Side-chain changes in a minibinder against a ribbon-helix-helix protein

Our target was a ribbon-helix-helix domain-containing protein from Alphaproteobacteria.

Here is the target's sequence: MTLSLVSRNVVISGQRTSFRLEPEMWSALDHICEEEHTNLHTLCTWISDYKPRSNRTSAIRAFIVAYLRAQLDGKKSSQHGPNCPCHKQDDMSEELCTILTH

And here is the 91-residue minibinder we started from: SLKEYVRRYRSILIEMLKISISNPNISPDAREFGEQLLSYAEQIEEATKRGLRLLFLMQEIVKALMRMYGEDPELFEKYSKELEEIKKAAQ

A model of the two together, with the target as the first chain:
Amino acid sequence: MTLSLVSRNVVISGQRTSFRLEPEMWSALDHICEEEHTNLHTLCTWISDYKPRSNRTSAIRAFIVAYLRAQLDGKKSSQHGPNCPCHKQDDMSEELCTILTH
Amino acid sequence: SLKEYVRRYRSILIEMLKISISNPNISPDAREFGEQLLSYAEQIEEATKRGLRLLFLMQEIVKALMRMYGEDPELFEKYSKELEEIKKAAQ
């Protein structure tokens, strides 16, 4: 299984870096980007900023689980103050903001 | 029959998850994750585009788990191929 890891270049906060993930994990992220009308660089920057962890794969896994859980719960409303990221980020949905800030 | 495609897709994902979490060598963290996914898959009964998108997102994670813990590469390939055929037919 470890032999199937794929490396992709990602720009995080203006700095080029590289992630190694399973092709299935890359597909999940691409799917989320399409659903949220964003791109991989923006999404990974948000995950890095709002879900800091020492391990990049762990941070991505936690985000994907949280995203799926939110979609299954069906809740669309959240309490977002004027300083919440979704009010300052044009392409961040309120649901995505909730996932990233919890 | 979109409803039938959702049911078939969900059934395959549930089977792949059960195989993966049944492996005695699976790590406790991976087992808990797989059990959470199994619970969510059992709750997806919508024959809507939203329900399909949730199943498509879930399939990538389930394939990763079965690749690691399924211990049956031929069965993995069979289910992966069948999932892809259903996805194409549902679009």

All the structures and binding effects here were computed, and it would take experiments to confirm them.

We began with Tyr40Ile, in the binder's second helix, where the tyrosine lay against the target's Arg69 and Leu72. The variant's predicted affinity for the target increased sharply. The isoleucine settled on target Leu68 and Arg69. Around it, binder Gln43 reached target Leu72, binder Leu54 met target Leu68, and binder Gln36 traded a hydrogen bond to target Arg69 for contact with Val65. A compact hydrophobic side chain probably let the helices fit together more closely than the bulky ring had. This became the working design.

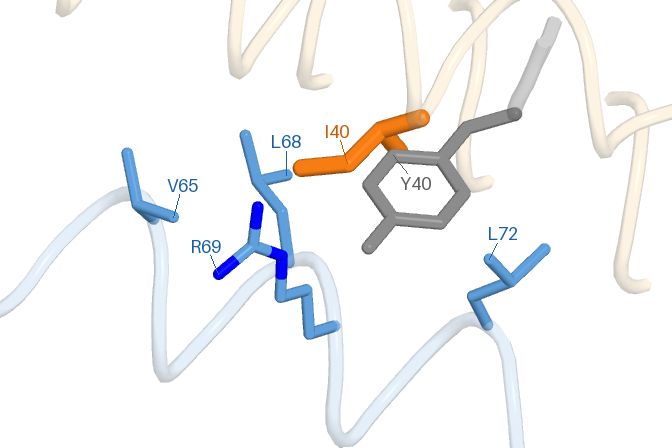
Tyr40Ile, with the old side chain in gray, the new one in orange, and target Val65, Leu68, Arg69 and Leu72 in blue. Only one of the repeated predictions is pictured each time, with dashes for its possible hydrogen bonds; the text counts only contacts that most of the models share.

The next design paired Glu60Leu with Arg67Lys in the third helix. Both old residues touched target Glu24, the arginine through a salt bridge. Against the target, this variant was predicted to perform better than the working design. Leu60 rested on target Ser27 and Ala28, while Lys67 kept the salt bridge. Removing an acid from beside Glu24 may have helped, though this comparison alone could not divide the credit. Both changes were carried forward.

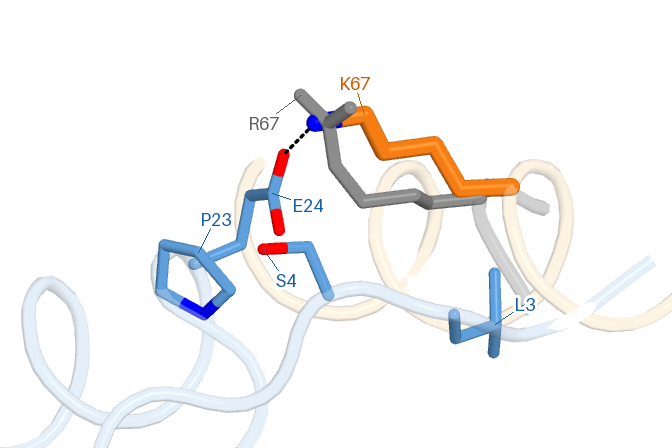
Arg67Lys beside target Leu3, Ser4, Pro23 and Glu24.

Then came Phe33Ile and Met58Trp. In the second helix, Phe33 covered target Arg61, Ile64 and Val65, and in the third, Met58 touched target Leu68. Our model suggested that the pair hindered recognition of the target. Ile33 fell short of Ile64, and although Trp58 still touched Leu68, the binder's neighboring Leu57 no longer did. The smaller residue may have left a gap, or the larger one may have crowded its neighbors. Neither was kept.

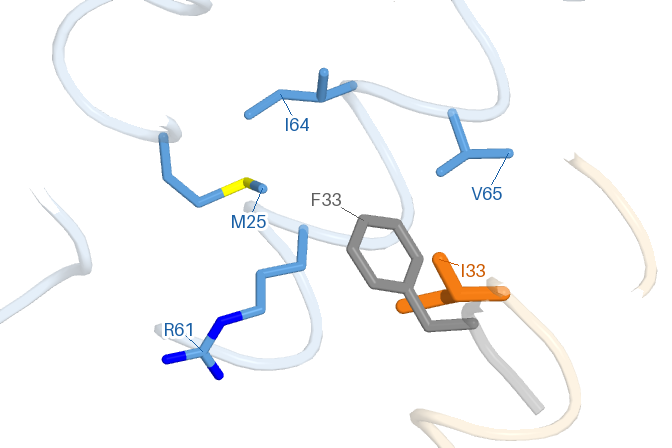
Phe33Ile with target Met25, Arg61, Ile64 and Val65.

Leu60Glu put glutamate back where the leucine had been resting on target Ser27 and Ala28. With this single change, predicted binding got worse. The glutamate touched the same two residues, so the difference probably lay in chemistry: a carboxylate is costly to strip of water against alanine, and the target's acidic Glu24 was nearby. Leu60 stayed, now with evidence of its own behind it.

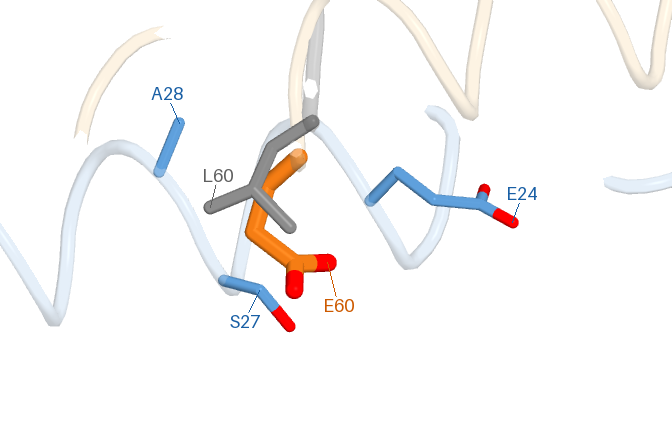
Leu60Glu facing target Glu24, Ser27 and Ala28.

The following design combined Ile44Leu and Leu57Met. Ile44, in a binder loop, only grazed target Leu72, whereas Leu57, in the third helix, sat among target Ala28, His31, Tyr67 and Leu68. The variant's computed affinity decreased. Leu44 made fuller contact with Leu72, but Met57 exchanged Ala28 for target Ile32, and binder Ile61 came away from target Ile64. Perhaps the long, flexible methionine fitted this pocket less well than leucine, although either change could have been responsible. Both were dropped.

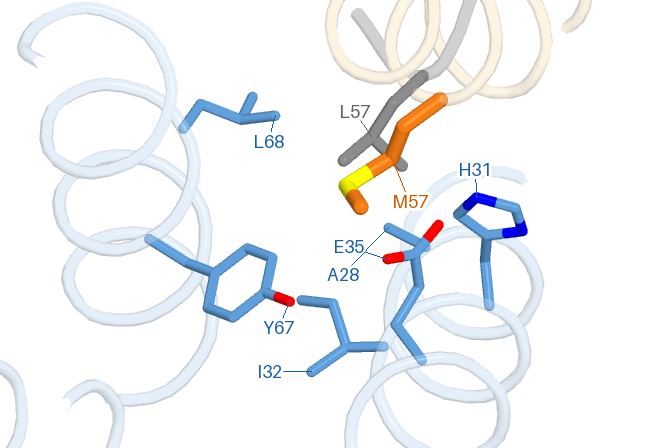
Leu57Met among target Ala28, His31, Ile32, Glu35, Tyr67 and Leu68.

Gly51Arg and Lys67Arg came next, both in the third helix. The glycine had no consistent partner on the target, and the lysine formed a salt bridge with target Glu24. In the prediction, this variant outperformed the working design. Arg51 lay along target Leu72 and hydrogen-bonded to its backbone, while binder Arg50 let go of the backbone of target Gln71. Arg67 preserved the bridge to Glu24. The new contacts at position 51 were a plausible source of the gain, but that change was never made alone. Both arginines entered the working design.

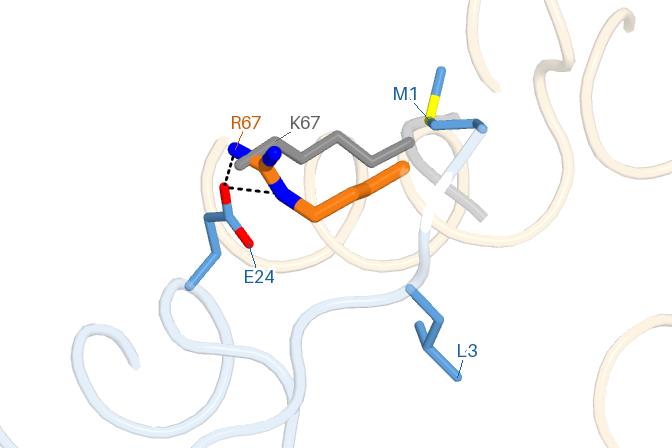
Lys67Arg near target Met1, Leu3 and Glu24.

One position along from Arg67, Met68Arg replaced a methionine that leaned on target Glu22. Our model suggested that this had little effect on recognition of the target. The arginine formed a salt bridge with Glu22 and touched target Leu3, but it also came close to the target's positively charged Arg61. Attraction and repulsion may have roughly cancelled, and the methionine was retained.

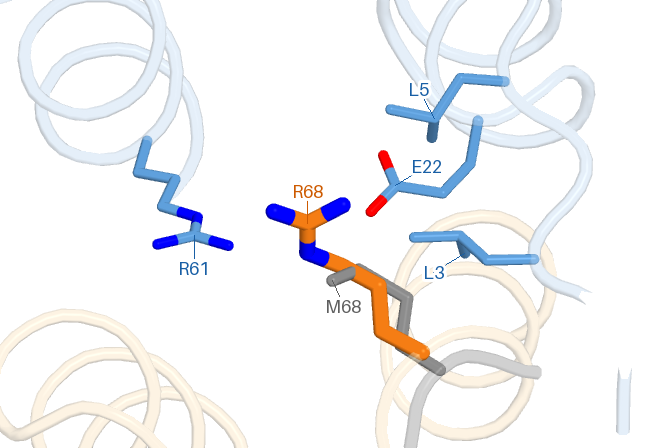
Met68Arg with target Leu3, Leu5, Glu22 and Arg61.

Staying in the third helix, we turned to Leu54Ile and Lys63Arg. The leucine contacted target Gln71 and Leu72, and the lysine lay against target Glu24. When it came to this pair, modelled binding stayed about where it was. Ile54 kept both partners, as one might expect of so similar a residue. Arg63 added a salt bridge to Glu24, perhaps worth little because binder Arg67 already paired with that acid. The working design was unchanged.

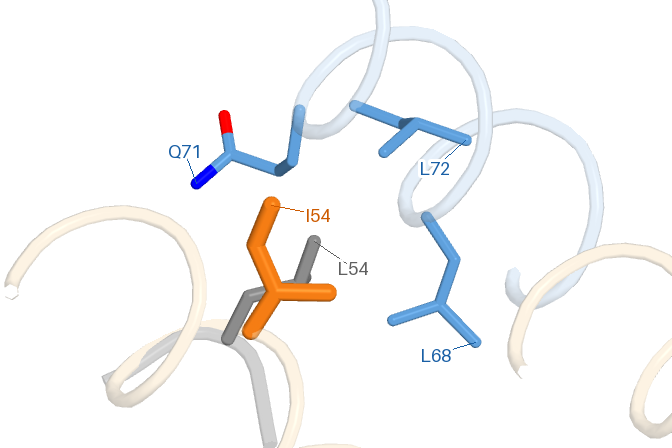
Leu54Ile beside target Leu68, Gln71 and Leu72.

Ala64Asp changed a small third-helix residue that sat against target Glu22 and Met25. The variant's predicted affinity fell steeply. The aspartate no longer touched Met25 and lay close to two target acids, Glu22 and Glu24. Repulsion among three carboxylates was the likely cause, and a good reason to check the neighboring charges before adding one. Alanine remained.

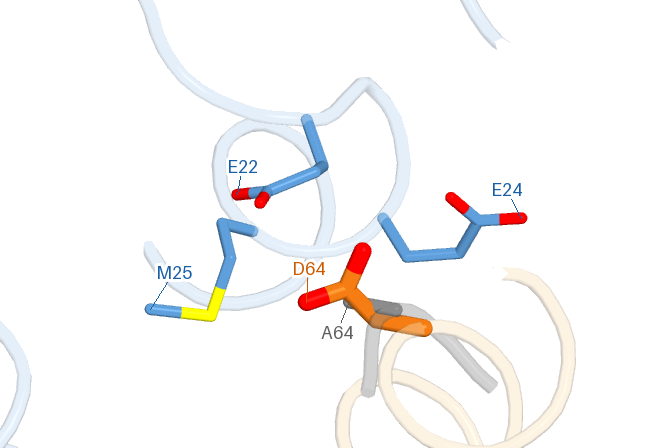
Ala64Asp with target Glu22, Glu24 and Met25.

Another design exchanged two third-helix methionines, through Met66Phe and Met68Phe. The first made no lasting contact with the target, and the second touched its Glu22. This variant was predicted to perform on par with the working design. Phe66 stayed out of the interface, and Phe68 moved over to target Leu5. Position 68 seemed able to find a partner for quite different side chains without much consequence. Neither change was adopted.

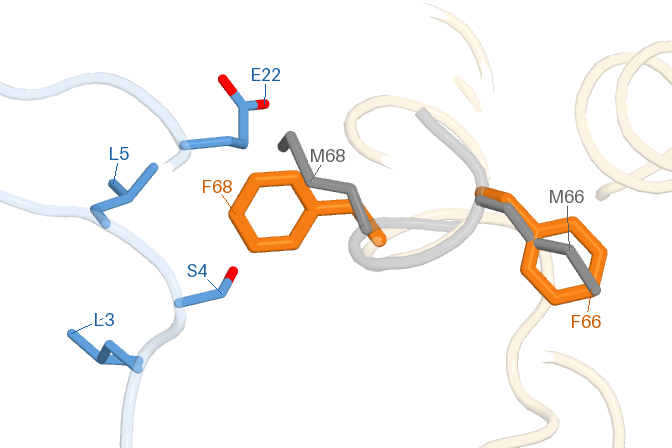
Met68Phe and Met66Phe, shown with target Leu3, Ser4, Leu5 and Glu22.

Back in the second helix, Ile40Gln replaced the isoleucine lying on target Leu68 and Arg69. Our model suggested that it severely hindered recognition. Yet the glutamine kept both partners, reached target Leu72 and hydrogen-bonded to the backbone of target Val65. Elsewhere some contacts formed, but binder Phe33, Gln43 and Met58 parted from target Ile64, Leu72 and Leu68, respectively. One hydrogen bond probably could not pay for placing a polar amide in this hydrophobic patch. Isoleucine stayed, having fared far better than either tyrosine or glutamine.

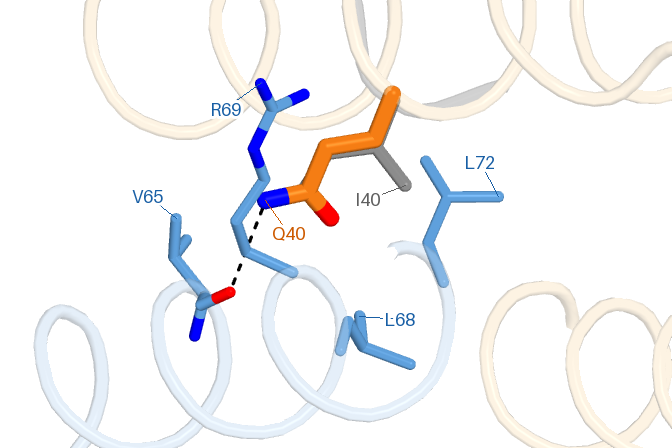
Ile40Gln facing target Val65, Leu68, Arg69 and Leu72.

Next was Arg51Leu, at the arginine that lay along target Leu72 and hydrogen-bonded to its backbone. Here, predicted binding got much worse. The binder could not be placed reliably on the target, so there were no new contacts to interpret. Leucine's side chain cannot make that hydrogen bond, which may have mattered, but the size of the drop went unexplained. The working design kept Arg51.

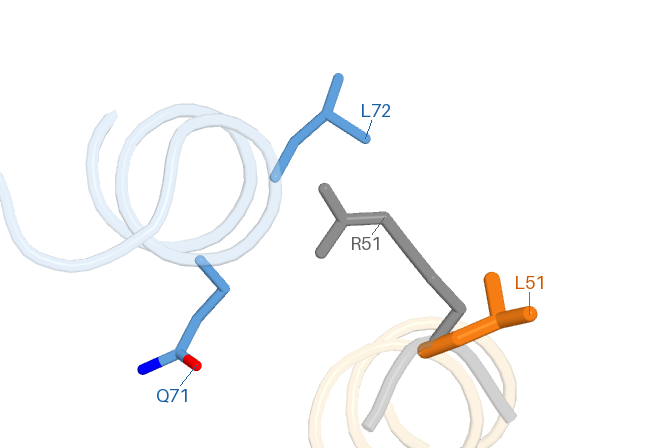
Arg51Leu with target Gln71 and Leu72.

Ala30Gly and Glu71Gly introduced two glycines into the binder. Ala30, in the second helix, just brushed target Arg61, and Glu71, in a loop, had no regular contact with the target. The variant's computed affinity was essentially maintained. Gly30 still brushed Arg61 and Gly71 remained without a partner, suggesting that neither original side chain contributed much to the interface. The glycines were not carried forward.

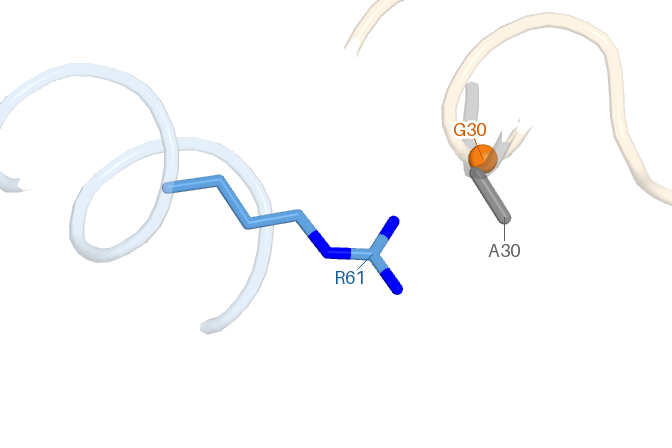
Ala30Gly near target Arg61.

We then came to Gln43Trp with Phe76Lys. Gln43, in the second helix, rested on target Leu72, while Phe76, in the fourth, made only glancing contact with target Glu24. This variant was predicted to perform far worse than the working design. No trustworthy arrangement of the complex emerged, leaving the cause open. Tryptophan might have been too large beside Leu72, or losing the phenylalanine might have loosened the binder's own fold. Both changes were set aside.

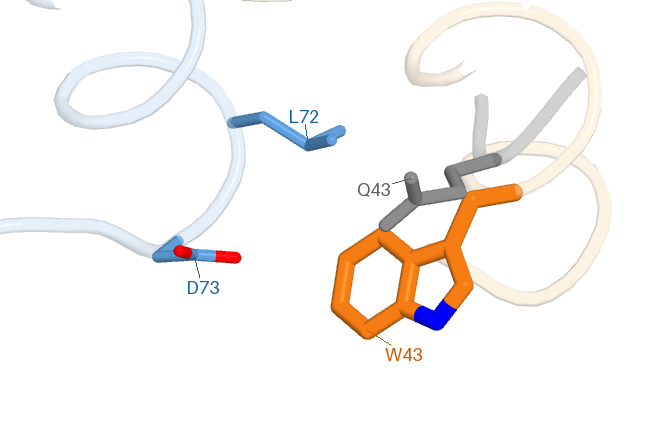
Gln43Trp, with the variant laid onto the earlier design's pose, beside target Leu72 and Asp73.

Lys63Arg then appeared on its own, again replacing the lysine that lay against target Glu24. Our model suggested that recognition was largely unaffected. As before, the arginine formed a salt bridge with Glu24. Surface salt bridges compete with water and often add little, which may have been the case here. The lysine stayed.

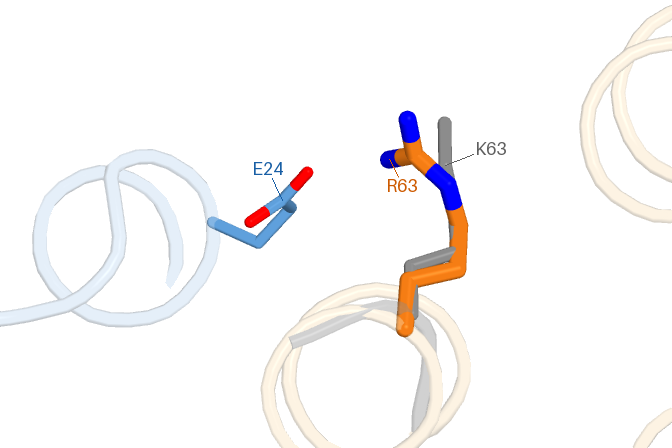
Lys63Arg beside target Glu24.

Asp29Thr and Arg50Lys followed, in the second and third helices. The aspartate lightly touched target Ser58 and Arg61, and the arginine skimmed target Gln71. With these two changes, predicted binding held roughly steady. Thr29 grazed Arg61, and Lys50 grazed Gln71 and target Gly74. Contacts this faint probably counted for little either before or after, and the working design stood.

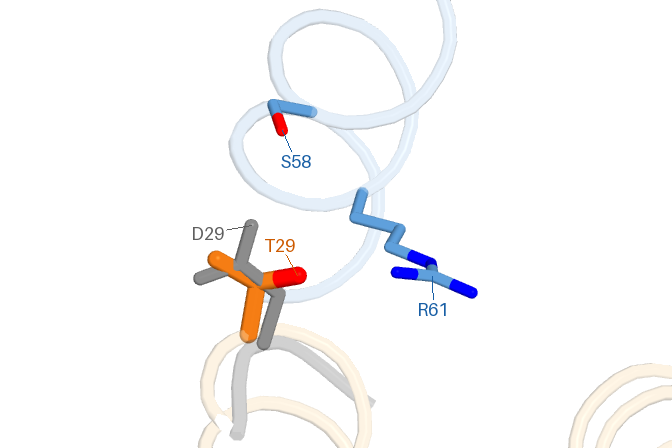
Asp29Thr with target Ser58 and Arg61.

Leu60Lys and Ala64Arg put two positive charges on the third helix. Leu60 had covered target Ser27 and Ala28, and Ala64 had sat against target Glu22 and Met25. The variant's predicted affinity decreased greatly. The binder shifted on the target, leaving Lys60 scarcely in reach of Ser27 and Arg64 against target Pro23 and Glu24. Binder Leu57 lost target Ala28 and Ile32, and binder Ile61 lost Met25. Despite the acids nearby, one or both long side chains seemed to have disrupted the hydrophobic packing. Neither was kept.

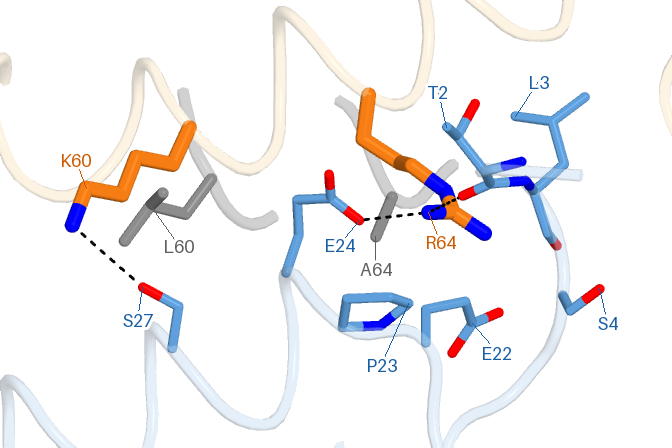
Ala64Arg and Leu60Lys with target Thr2, Leu3, Ser4, Glu22, Pro23, Glu24 and Ser27.

Leu60Lys was also paired with Arg67Thr, changing the leucine on target Ser27 and Ala28 together with the arginine that bridged to target Glu24. In the model, this variant performed far worse than the working design. Lys60 hydrogen-bonded to Ser27 and touched Ala28 and target His31, while Thr67 made only faint contacts and no salt bridge. A charge against Ala28, the missing bridge, or both could have accounted for the loss. These changes were dropped too.

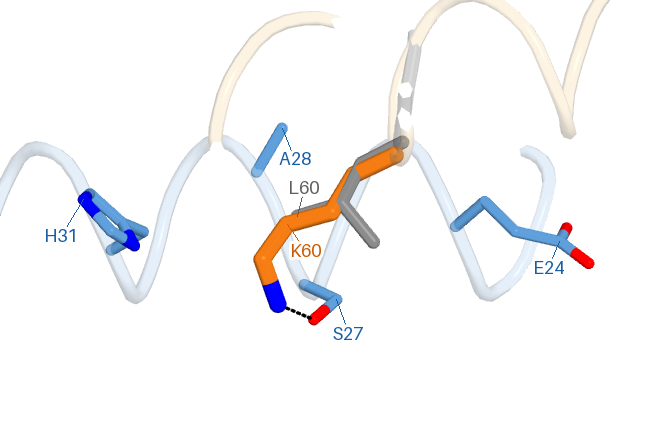
Leu60Lys facing target Glu24, Ser27, Ala28 and His31.

The best design overall therefore carried Tyr40Ile, Gly51Arg and Glu60Leu, with position 67 back at its original arginine. It was predicted to bind far better than the starting design, and its interface was modelled with confidence.

Here is its sequence: SLKEYVRRYRSILIEMLKISISNPNISPDAREFGEQLLSIAEQIEEATKRRLRLLFLMQLIVKALMRMYGEDPELFEKYSKELEEIKKAAQ

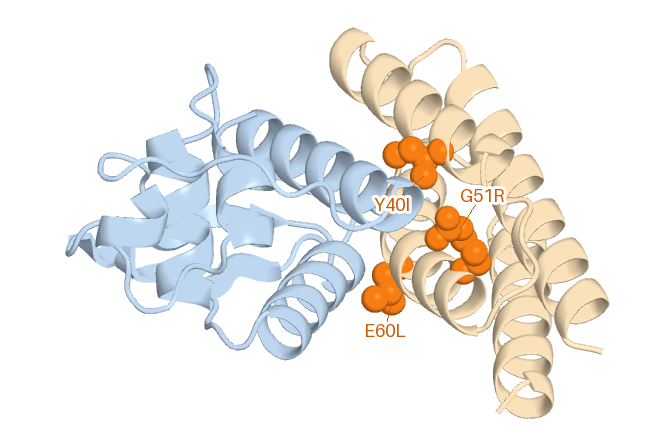
The whole final complex, with the target in pale blue, the binder in pale orange, and side chains that differ from the start as orange spheres.

So what did this target want from a binder? The predictions favored a closely fitting hydrophobic face on the binder's second and third helices. Single changes gave the clearest support to a compact, nonpolar isoleucine at position 40, against target Leu68 and Arg69, and a leucine at 60, over target Ser27 and Ala28. Binder Phe33, Leu54, Leu57, Met58 and Ile61 filled out that face, although the first four were changed only in pairs and Ile61 was never varied.

Around that face, the predictions favored arginine at binder position 51, reaching the backbone of target Leu72, and a small, uncharged alanine at 64, against target Glu22 and Met25. The better designs also kept a positive residue at 67 to pair with target Glu24. The changes tried at binder positions 29, 30, 50, 54, 63, 66, 68 and 71 made little computed difference. What the predictions argued against was a bulky ring or polar amide at 40, a charge at 60, leucine at 51 and an acid at 64, along with, less certainly, large side chains at 43, 58 or 64. In these models, an added hydrogen bond or salt bridge was no guarantee of better binding, especially when the hydrophobic packing around it was disturbed.